Researcher: The site on this target, a DUF6957 domain-containing protein from Marinobacter, poses a mixed chemical problem. Its helices and loops offer greasy residues (A91, L93, P96, A100, L101, L106) with an acid, E97, among them, and beside them runs a strand, Q107 to V109, whose backbone can pair with a binder. A nanobody has to cover the grease, answer the charge and pair with the strand.

Target sequence: MSDTPTPQTIAKNWYLVTVRDKNGEALADFFWGIVVEDRKNRFKPGDYVCSTLIVETLGDSLFRTQNTLYEGSGEGERVSLALRHFKWLRAGLSPPEIEALAANNLQIVGL

Starting nanobody: DVQLVESGGGLVQPGGSLRLSCAASESSFWTRTMAWYRQGPGEQRELVAVIIDGTSGAYADSVKGRFTISRDNAKNMVYLLMSNLRPEDTAVYYCNRLMEEPWGQGTQVTVSS

Computed backbone of the complex, before any changes:
Amino acid sequence: MSDTPTPQTIAKNWYLVTVRDKNGEALADFFWGIVVEDRKNRFKPGDYVCSTLIVETLGDSLFRTQNTLYEGSGEGERVSLALRHFKWLRAGLSPPEIEALAANNLQIVGL
Amino acid sequence: DVQLVESGGGLVQPGGSLRLSCAASESSFWTRTMAWYRQGPGEQRELVAVIIDGTSGAYADSVKGRFTISRDNAKNMVYLLMSNLRPEDTAVYYCNRLMEEPWGQGTQVTVSS
Repeated sequence: MSDTPTPQTIAKNWYLVTVRDKNGEALADFFWGIVVEDRKNRFKPGDYVCSTLIVETLGDSLFRTQNTLYEGSGEGERVSLALRHFKWLRAGLSPPEIEALAANNLQIVGL
Repeated sequence: DVQLVESGGGLVQPGGSLRLSCAASESSFWTRTMAWYRQGPGEQRELVAVIIDGTSGAYADSVKGRFTISRDNAKNMVYLLMSNLRPEDTAVYYCNRLMEEPWGQGTQVTVSS
């Protein structure tokens, strides 16, 4: 019998995102991905998900918050994100999308 | 093999308005982050507007306050409402997923000189 806990939300094209302050210090980790399956019925397949604070990492692709165990399906990436851009992540932009908007000096309206 | 079709361009006087439309042949092509780009004469293609979700968009400074990106998910359409047009807005306008290729034919917008 496997000892691995059953994930509640599974996402593809996923990232473990370390948010850093202006000095480069890690503040917190968050999971971001495109939902494949959500056993908690919060999201539909194809929705984005951006987790709350990750409190436990259980191997390469399993991440726990206080209320949810997330699994990254397929390849993922571990990336850093400046705190000033965290609101973009919460709004549903992926890390590469955030980088593209910042590189082009675009500003989000309506947040 | 998704086809992107931009339309709604044309010749307009300074201060005028146009609404550009973007259609894709496949509903699965539509993502949250659709975008409009433009390429003026002798210039590189530049990102103009990005729709993030139903009410949030991001805009280049040169068009902020004048352009509005929107989408109609039922019709699989993305729009760019352009107002108070200026000669420097003259360009071929393209839609696409953010950071994706290939490009459609685009739609020409010409603001009278």

How does the starting design meet the site?

Modeller: Everything here, structures and binding effects alike, is computed; none of it has been measured. In the modelled complex, binder R32 forms a salt bridge with target E97, and binder T33 hydrogen-bonds to the same acid. In CDR2, V50, I52 and A58 cover target L93, L101, L106 and I108, while the backbones of G57 and Y59 pair with target V109 and Q107. Framework L47 sits against N104 and L106. In CDR3, L98 lies on E97, and M99 on P96 and A100.

Researcher: Start in CDR2, with V50N/G57Y/A58E. What happens?

Modeller: The combined replacement is predicted to bind far worse, so the starting design remains the parent. The parent's V50 and A58 rest on target L101, with A58 also reaching L106 and I108, and G57 pairs with V109. With the changes, the binder can no longer be placed reliably. E58 probably suits this spot poorly, being larger than alanine and charged among greasy residues, but the three changes came together and none can be blamed alone.

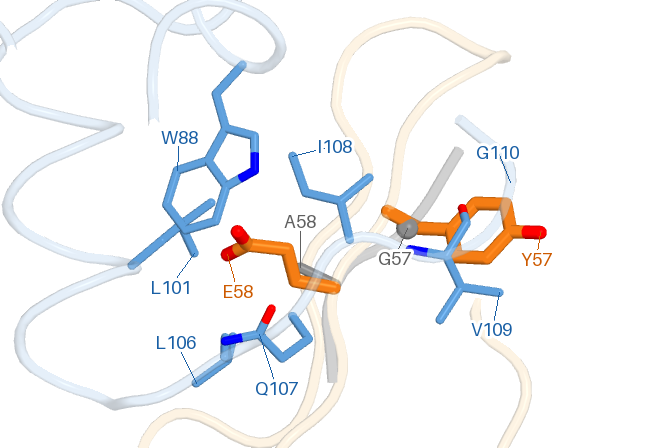
A58E and G57Y laid onto the starting design's pose, with the old side chains gray, the new ones orange and target residues, including L101, L106, I108 and V109, blue. In every panel, a dashed line is a polar contact in that particular model; only those that persist from model to model count as bonds in the text.

Researcher: And Y59A, a single replacement at the end of CDR2?

Modeller: Predicted affinity falls sharply, and the parent stands. Y59 pairs through its backbone with target Q107 and lays its side chain on V109. With A59, the modelled position of the binder becomes unreliable. Alanine's side chain is likely too small to cover V109, and here no other change shares the blame.

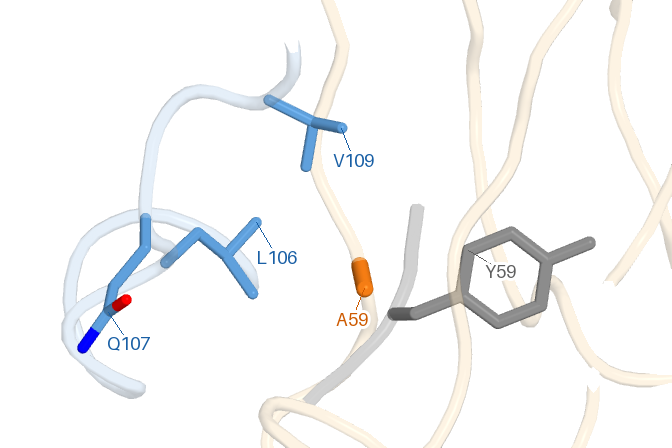
Y59A in close-up, with target L106, Q107 and V109 drawn.

Researcher: What about an all-greasy set in the same loop, I52L/T55F/A58V?

Modeller: It is strongly disfavored by the calculation, so the parent is unchanged. I52 covers target L93 and I108, T55 only grazes V109, and A58 nestles against L101, L106 and I108. None of these contacts can be trusted in the new design. Since every incoming side chain is nonpolar, added charge is not the problem; crowding by the larger F55 and V58 is possible, though the set doesn't separate them.

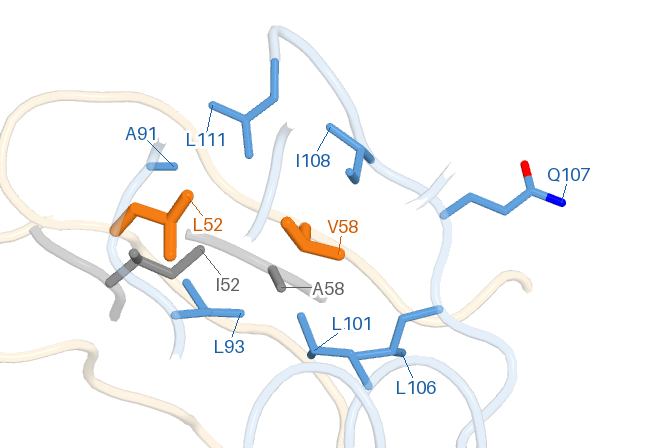
A58V and I52L in close-up, with target L93, L101, L106 and I108 among the residues drawn.

Researcher: Turn to CDR3, with M99L alone.

Modeller: This design is predicted to bind better, and L99 is carried forward in a new parent. M99 touches target P96 and A100; L99 keeps both and adds E97. Leucine is as greasy as methionine but more compact, which may suit this patch of helix.

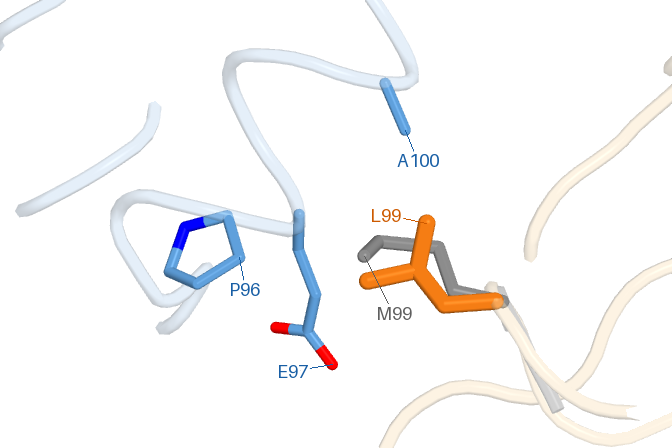
M99L in close-up, with target P96, E97 and A100 drawn.

Researcher: On that parent, consider T33K/G57S/E101T, one change in each CDR.

Modeller: Together they are predicted to be advantageous, and all three join the parent. K33 forms a salt bridge with target E97, hydrogen-bonds to the backbone of G92 and rests on L93, where T33 only touched and hydrogen-bonded to E97. S57 keeps the backbone pairing with V109, and position 101 has no steady target contact before or after. Elsewhere, R32 gives up its own bonds to E97 and G92, A58 loses L101, and L98 gains it. A positive lysine facing a negative glutamate is the likeliest contributor, but the gain belongs to the set.

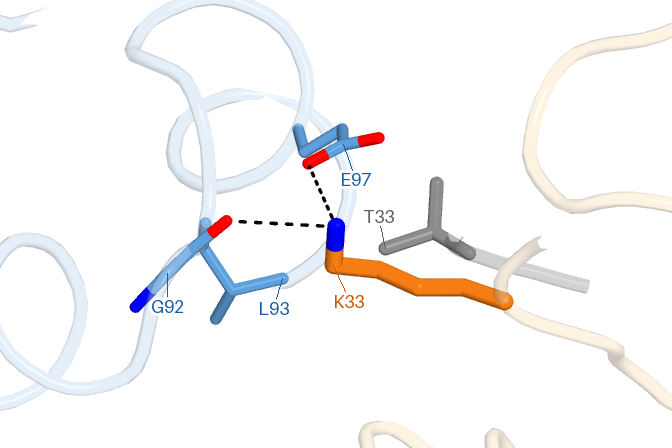
T33K in close-up, with target G92, L93 and E97 drawn.

Researcher: Now A58R, on its own.

Modeller: Predicted affinity drops by a large margin, so A58 stays. In the parent this alanine sits against target L106 and I108; with R58 the binder has no dependable placement. A long, charged side chain probably cannot settle where a small, nonpolar one fits. This time the loss can be pinned to position 58.

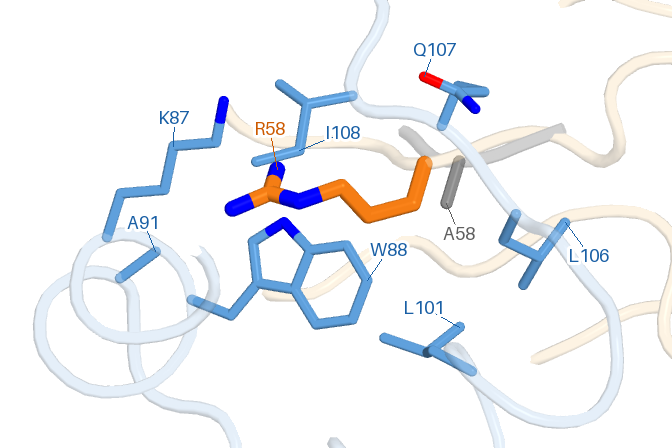
A58R in close-up, with target L101, L106, Q107 and I108 among the residues drawn.

Researcher: And S56I, further back in the same loop?

Modeller: The calculation favors it, and I56 enters the parent. S56 hydrogen-bonds through its side chain to the backbone of target G110. I56 gives that up for light contact with I108, V109, G110 and L111, and neighboring I52 lets go of I108. The contacts alone don't make the gain obvious, but a nonpolar side chain may simply suit this greasy end of the target better.

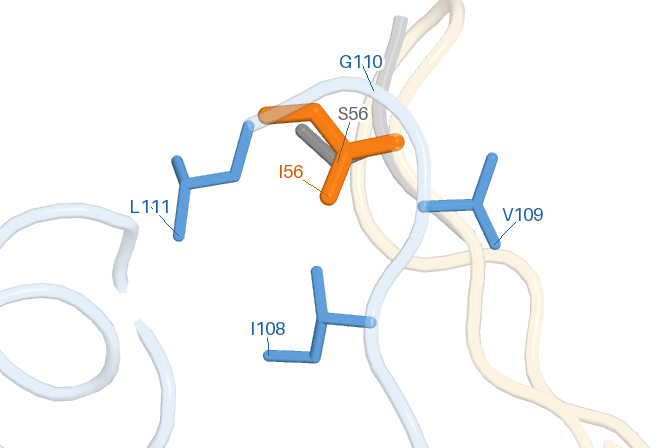
S56I in close-up, with target I108, V109, G110 and L111 drawn.

Researcher: Back to CDR3: L99F?

Modeller: It is predicted to bind worse, though without the collapse seen at position 58, and the parent keeps L99. Leucine there touches target P96, E97 and A100. F99 holds on to A100 and picks up L101, but leaves P96 and E97. The phenyl ring is probably too bulky to sit where leucine does.

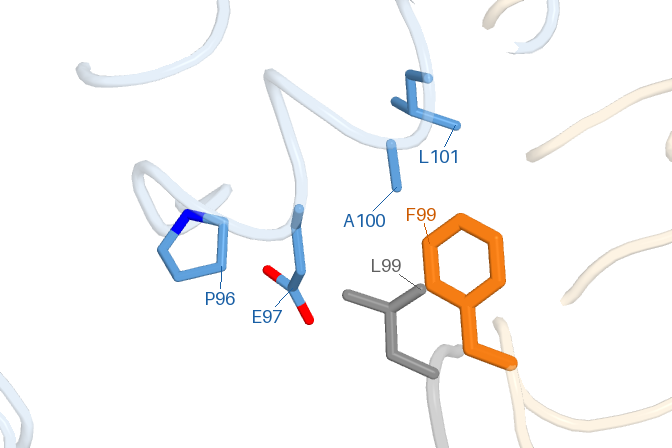
L99F in close-up, with target P96, E97, A100 and L101 drawn.

Researcher: Would trimming the new isoleucine matter, as in I56V?

Modeller: Predicted affinity is about the same, so the parent is not replaced. I56 brushes I108 through L111 of the target, while V56 settles on L111 alone. Both side chains are branched and nonpolar, which may be why the exchange is tolerated.

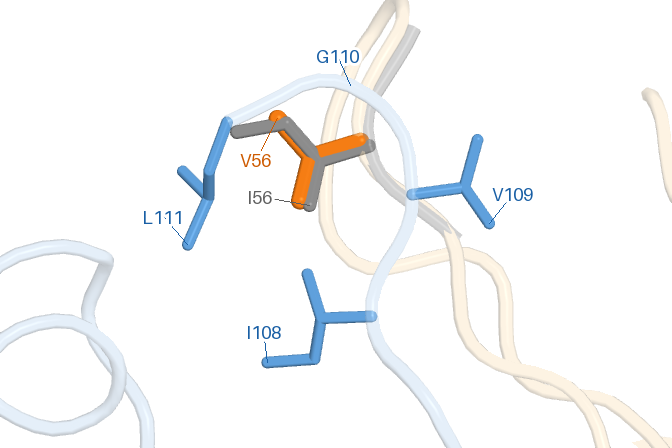
I56V in close-up, with target I108, V109, G110 and L111 drawn.

Researcher: Then a wider set, V50L/I56R/A58I/L98I, across CDR2 and CDR3.

Modeller: This one is predicted to be severely damaging, and the parent holds. Before the change, V50 lightly touches target L101 and L106, I56 skims the strand's end, A58 covers L106 and I108, and L98 lies on E97 and L101. Afterwards no pose is reliable. R56 puts a charge on a greasy stretch and I58 is larger than alanine, so either could contribute, but the set hides each one's share.

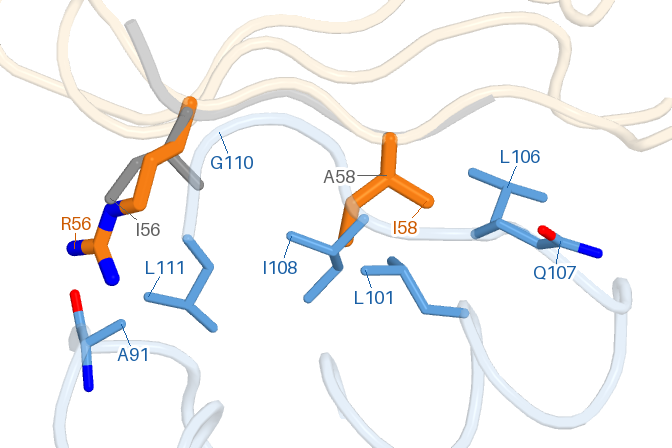
A58I and I56R laid onto the parent's pose, with target L101, L106, I108 and L111 among the residues drawn.

Researcher: What of R32A, in CDR1?

Modeller: It is predicted to be tolerated, with affinity essentially unchanged, and R32 stays by default. In this parent R32 has no steady contact with the target, and neither does A32. K33 already answers E97, so the arginine's charge is probably no longer needed there.

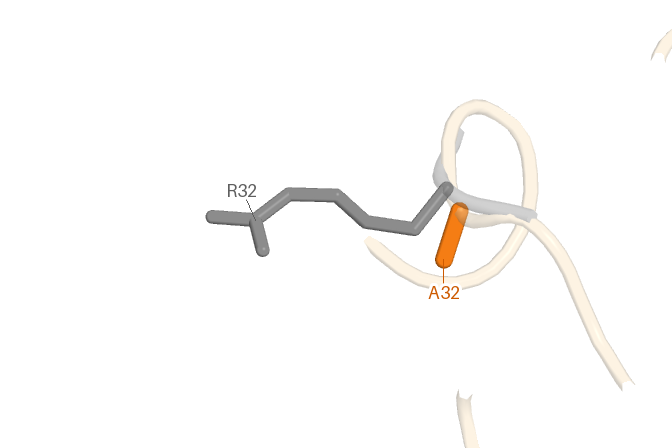
R32A in close-up, with no target residue near enough to be drawn.

Researcher: Next, T55A/S57I/L98Y.

Modeller: Predicted affinity decreases greatly, and the parent remains. T55 merely skims target V109 and G110, S57 pairs by backbone with V109, and L98 packs against E97 and L101. The changed binder cannot be placed with confidence. Tyrosine is bulkier and more polar than the leucine it replaces, which may hurt, but the other two changes could matter as much.

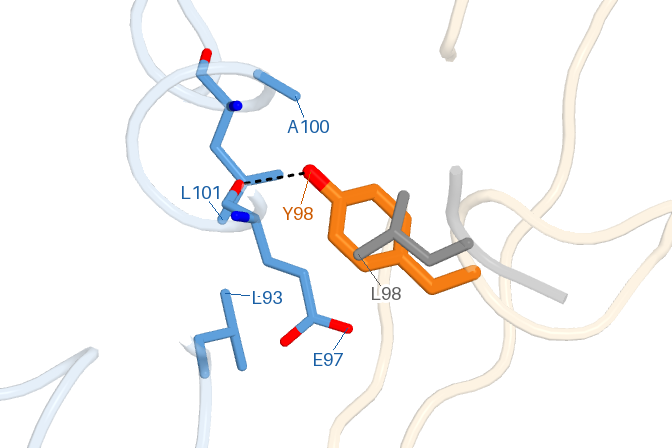
L98Y in close-up, with target L93, E97, A100 and L101 drawn.

Researcher: And V50L/S57M/Y59D/L98F?

Modeller: It, too, is predicted to bind far worse, leaving the parent in place, yet here the contacts don't explain why. L50 rests on target L101, M57 and D59 keep their backbone pairing with V109 and Q107, and D59 still touches V109. F98 even adds L93 to E97 and L101, and R32 and D61 gain target contacts. One suspect is the negative charge of D59 beside nonpolar V109, but nothing isolates it.

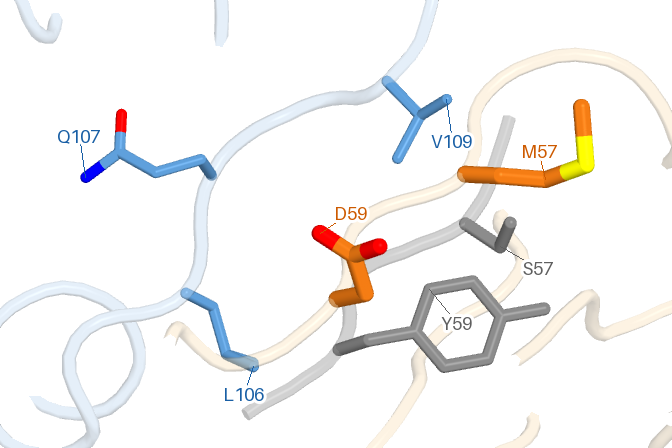
Y59D and S57M in close-up, with target L106, Q107 and V109 drawn.

Researcher: Position 59 again, this time Y59I alone.

Modeller: Predicted affinity barely moves, so the parent keeps its tyrosine. I59 retains the backbone pairing with target Q107 but loses the side-chain contact with V109. In return, the backbone of L47 hydrogen-bonds to N104, A58 reaches L101 and A60 reaches L106. Given the failure of Y59A, a sizeable nonpolar side chain seems to be enough here, without an aromatic ring.

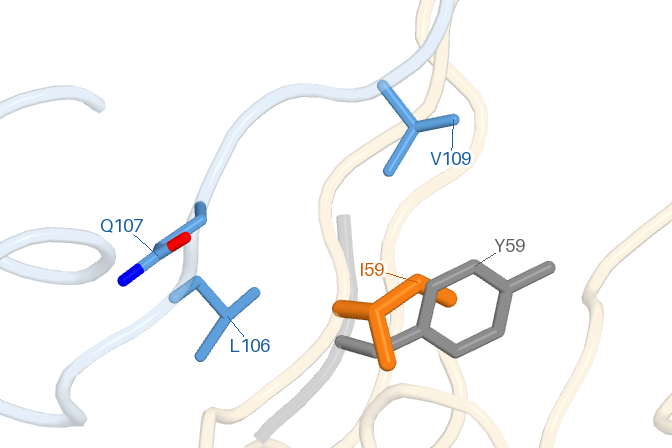
Y59I in close-up, with target L106, Q107 and V109 drawn.

Researcher: Now a set spread over all three loops, W30A/D53S/G54A/E100G.

Modeller: The set is predicted to bind better, and all four replacements go into the parent. None of these positions has a steady target contact before or after, and L99 actually loses A100. The contacts therefore give no reason for the gain, and no single change can claim it.

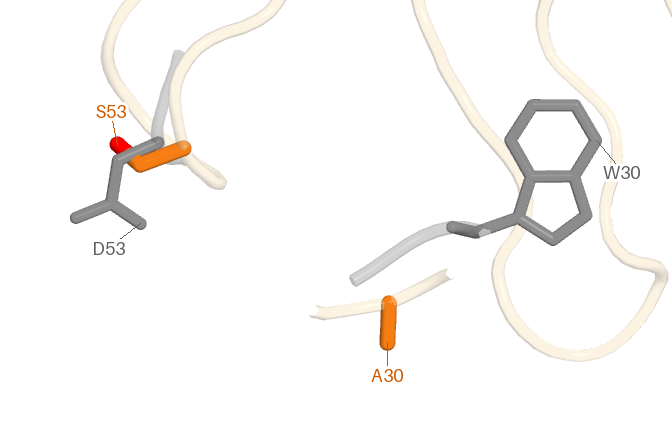
W30A and D53S in close-up, with no target residue near enough to be drawn.

Researcher: Finally, T31G/S57T/G100D?

Modeller: The calculation finds it about equal to the parent, which is kept. T57 preserves the backbone pairing with target V109, as S57 does, and L99 regains A100. Positions 31 and 100 stay clear of the target. Serine and threonine are both small and polar, so little change at 57 is plausible.

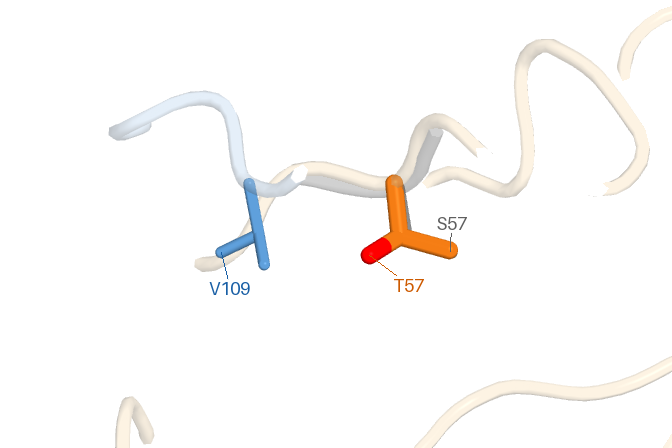
S57T in close-up, with target V109 drawn.

Researcher: Which design is best overall, then?

Modeller: The parent carrying W30A/T33K/D53S/G54A/S56I/G57S/M99L/E100G/E101T. It is predicted to bind far better than the starting design, with moderate confidence in its modelled interface.

Best design: DVQLVESGGGLVQPGGSLRLSCAASESSFATRKMAWYRQGPGEQRELVAVIISATISAYADSVKGRFTISRDNAKNMVYLLMSNLRPEDTAVYYCNRLLGTPWGQGTQVTVSS

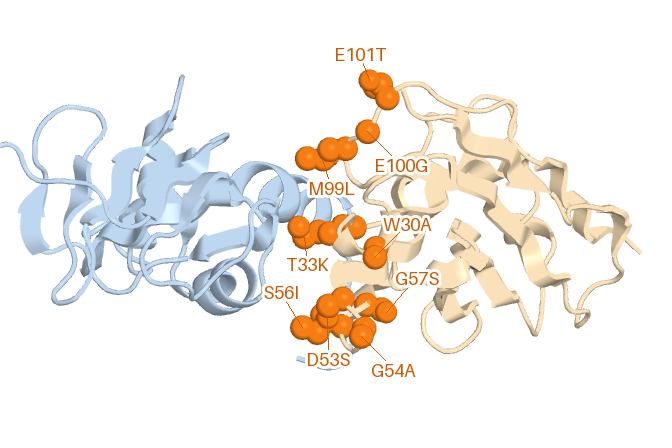
The whole final complex, with the target pale blue, the binder pale orange and the side chains that differ from the start shown as orange spheres.

Researcher: So what does this target want from a binder?

Modeller: The predictions favor a positive side chain facing target E97. K33 does this in the best design, though it arrived with two other changes, and with it in place R32 is dispensable. At 99 they favor leucine, over both methionine and phenylalanine, against P96 and E97.

In CDR2, keep position 58 small and nonpolar against L106 and I108. Arginine fails there alone, and every design with glutamate, valine or isoleucine fails as well, though always in company. Position 59 wants a sizeable side chain: tyrosine and isoleucine serve, alanine does not, and aspartate is suspect. Position 56 favors isoleucine or valine over serine, with arginine a doubtful choice. Position 57 should preserve the backbone pairing with V109; serine and threonine both appear in designs that do well.

V50, I52 and L98 are best left alone for now, since their replacements were only tried in sets that failed. Avoid bulk or charge where the greasy surface is already closely covered, and remember that some gains, like the one from the four positions away from the target, remain unexplained.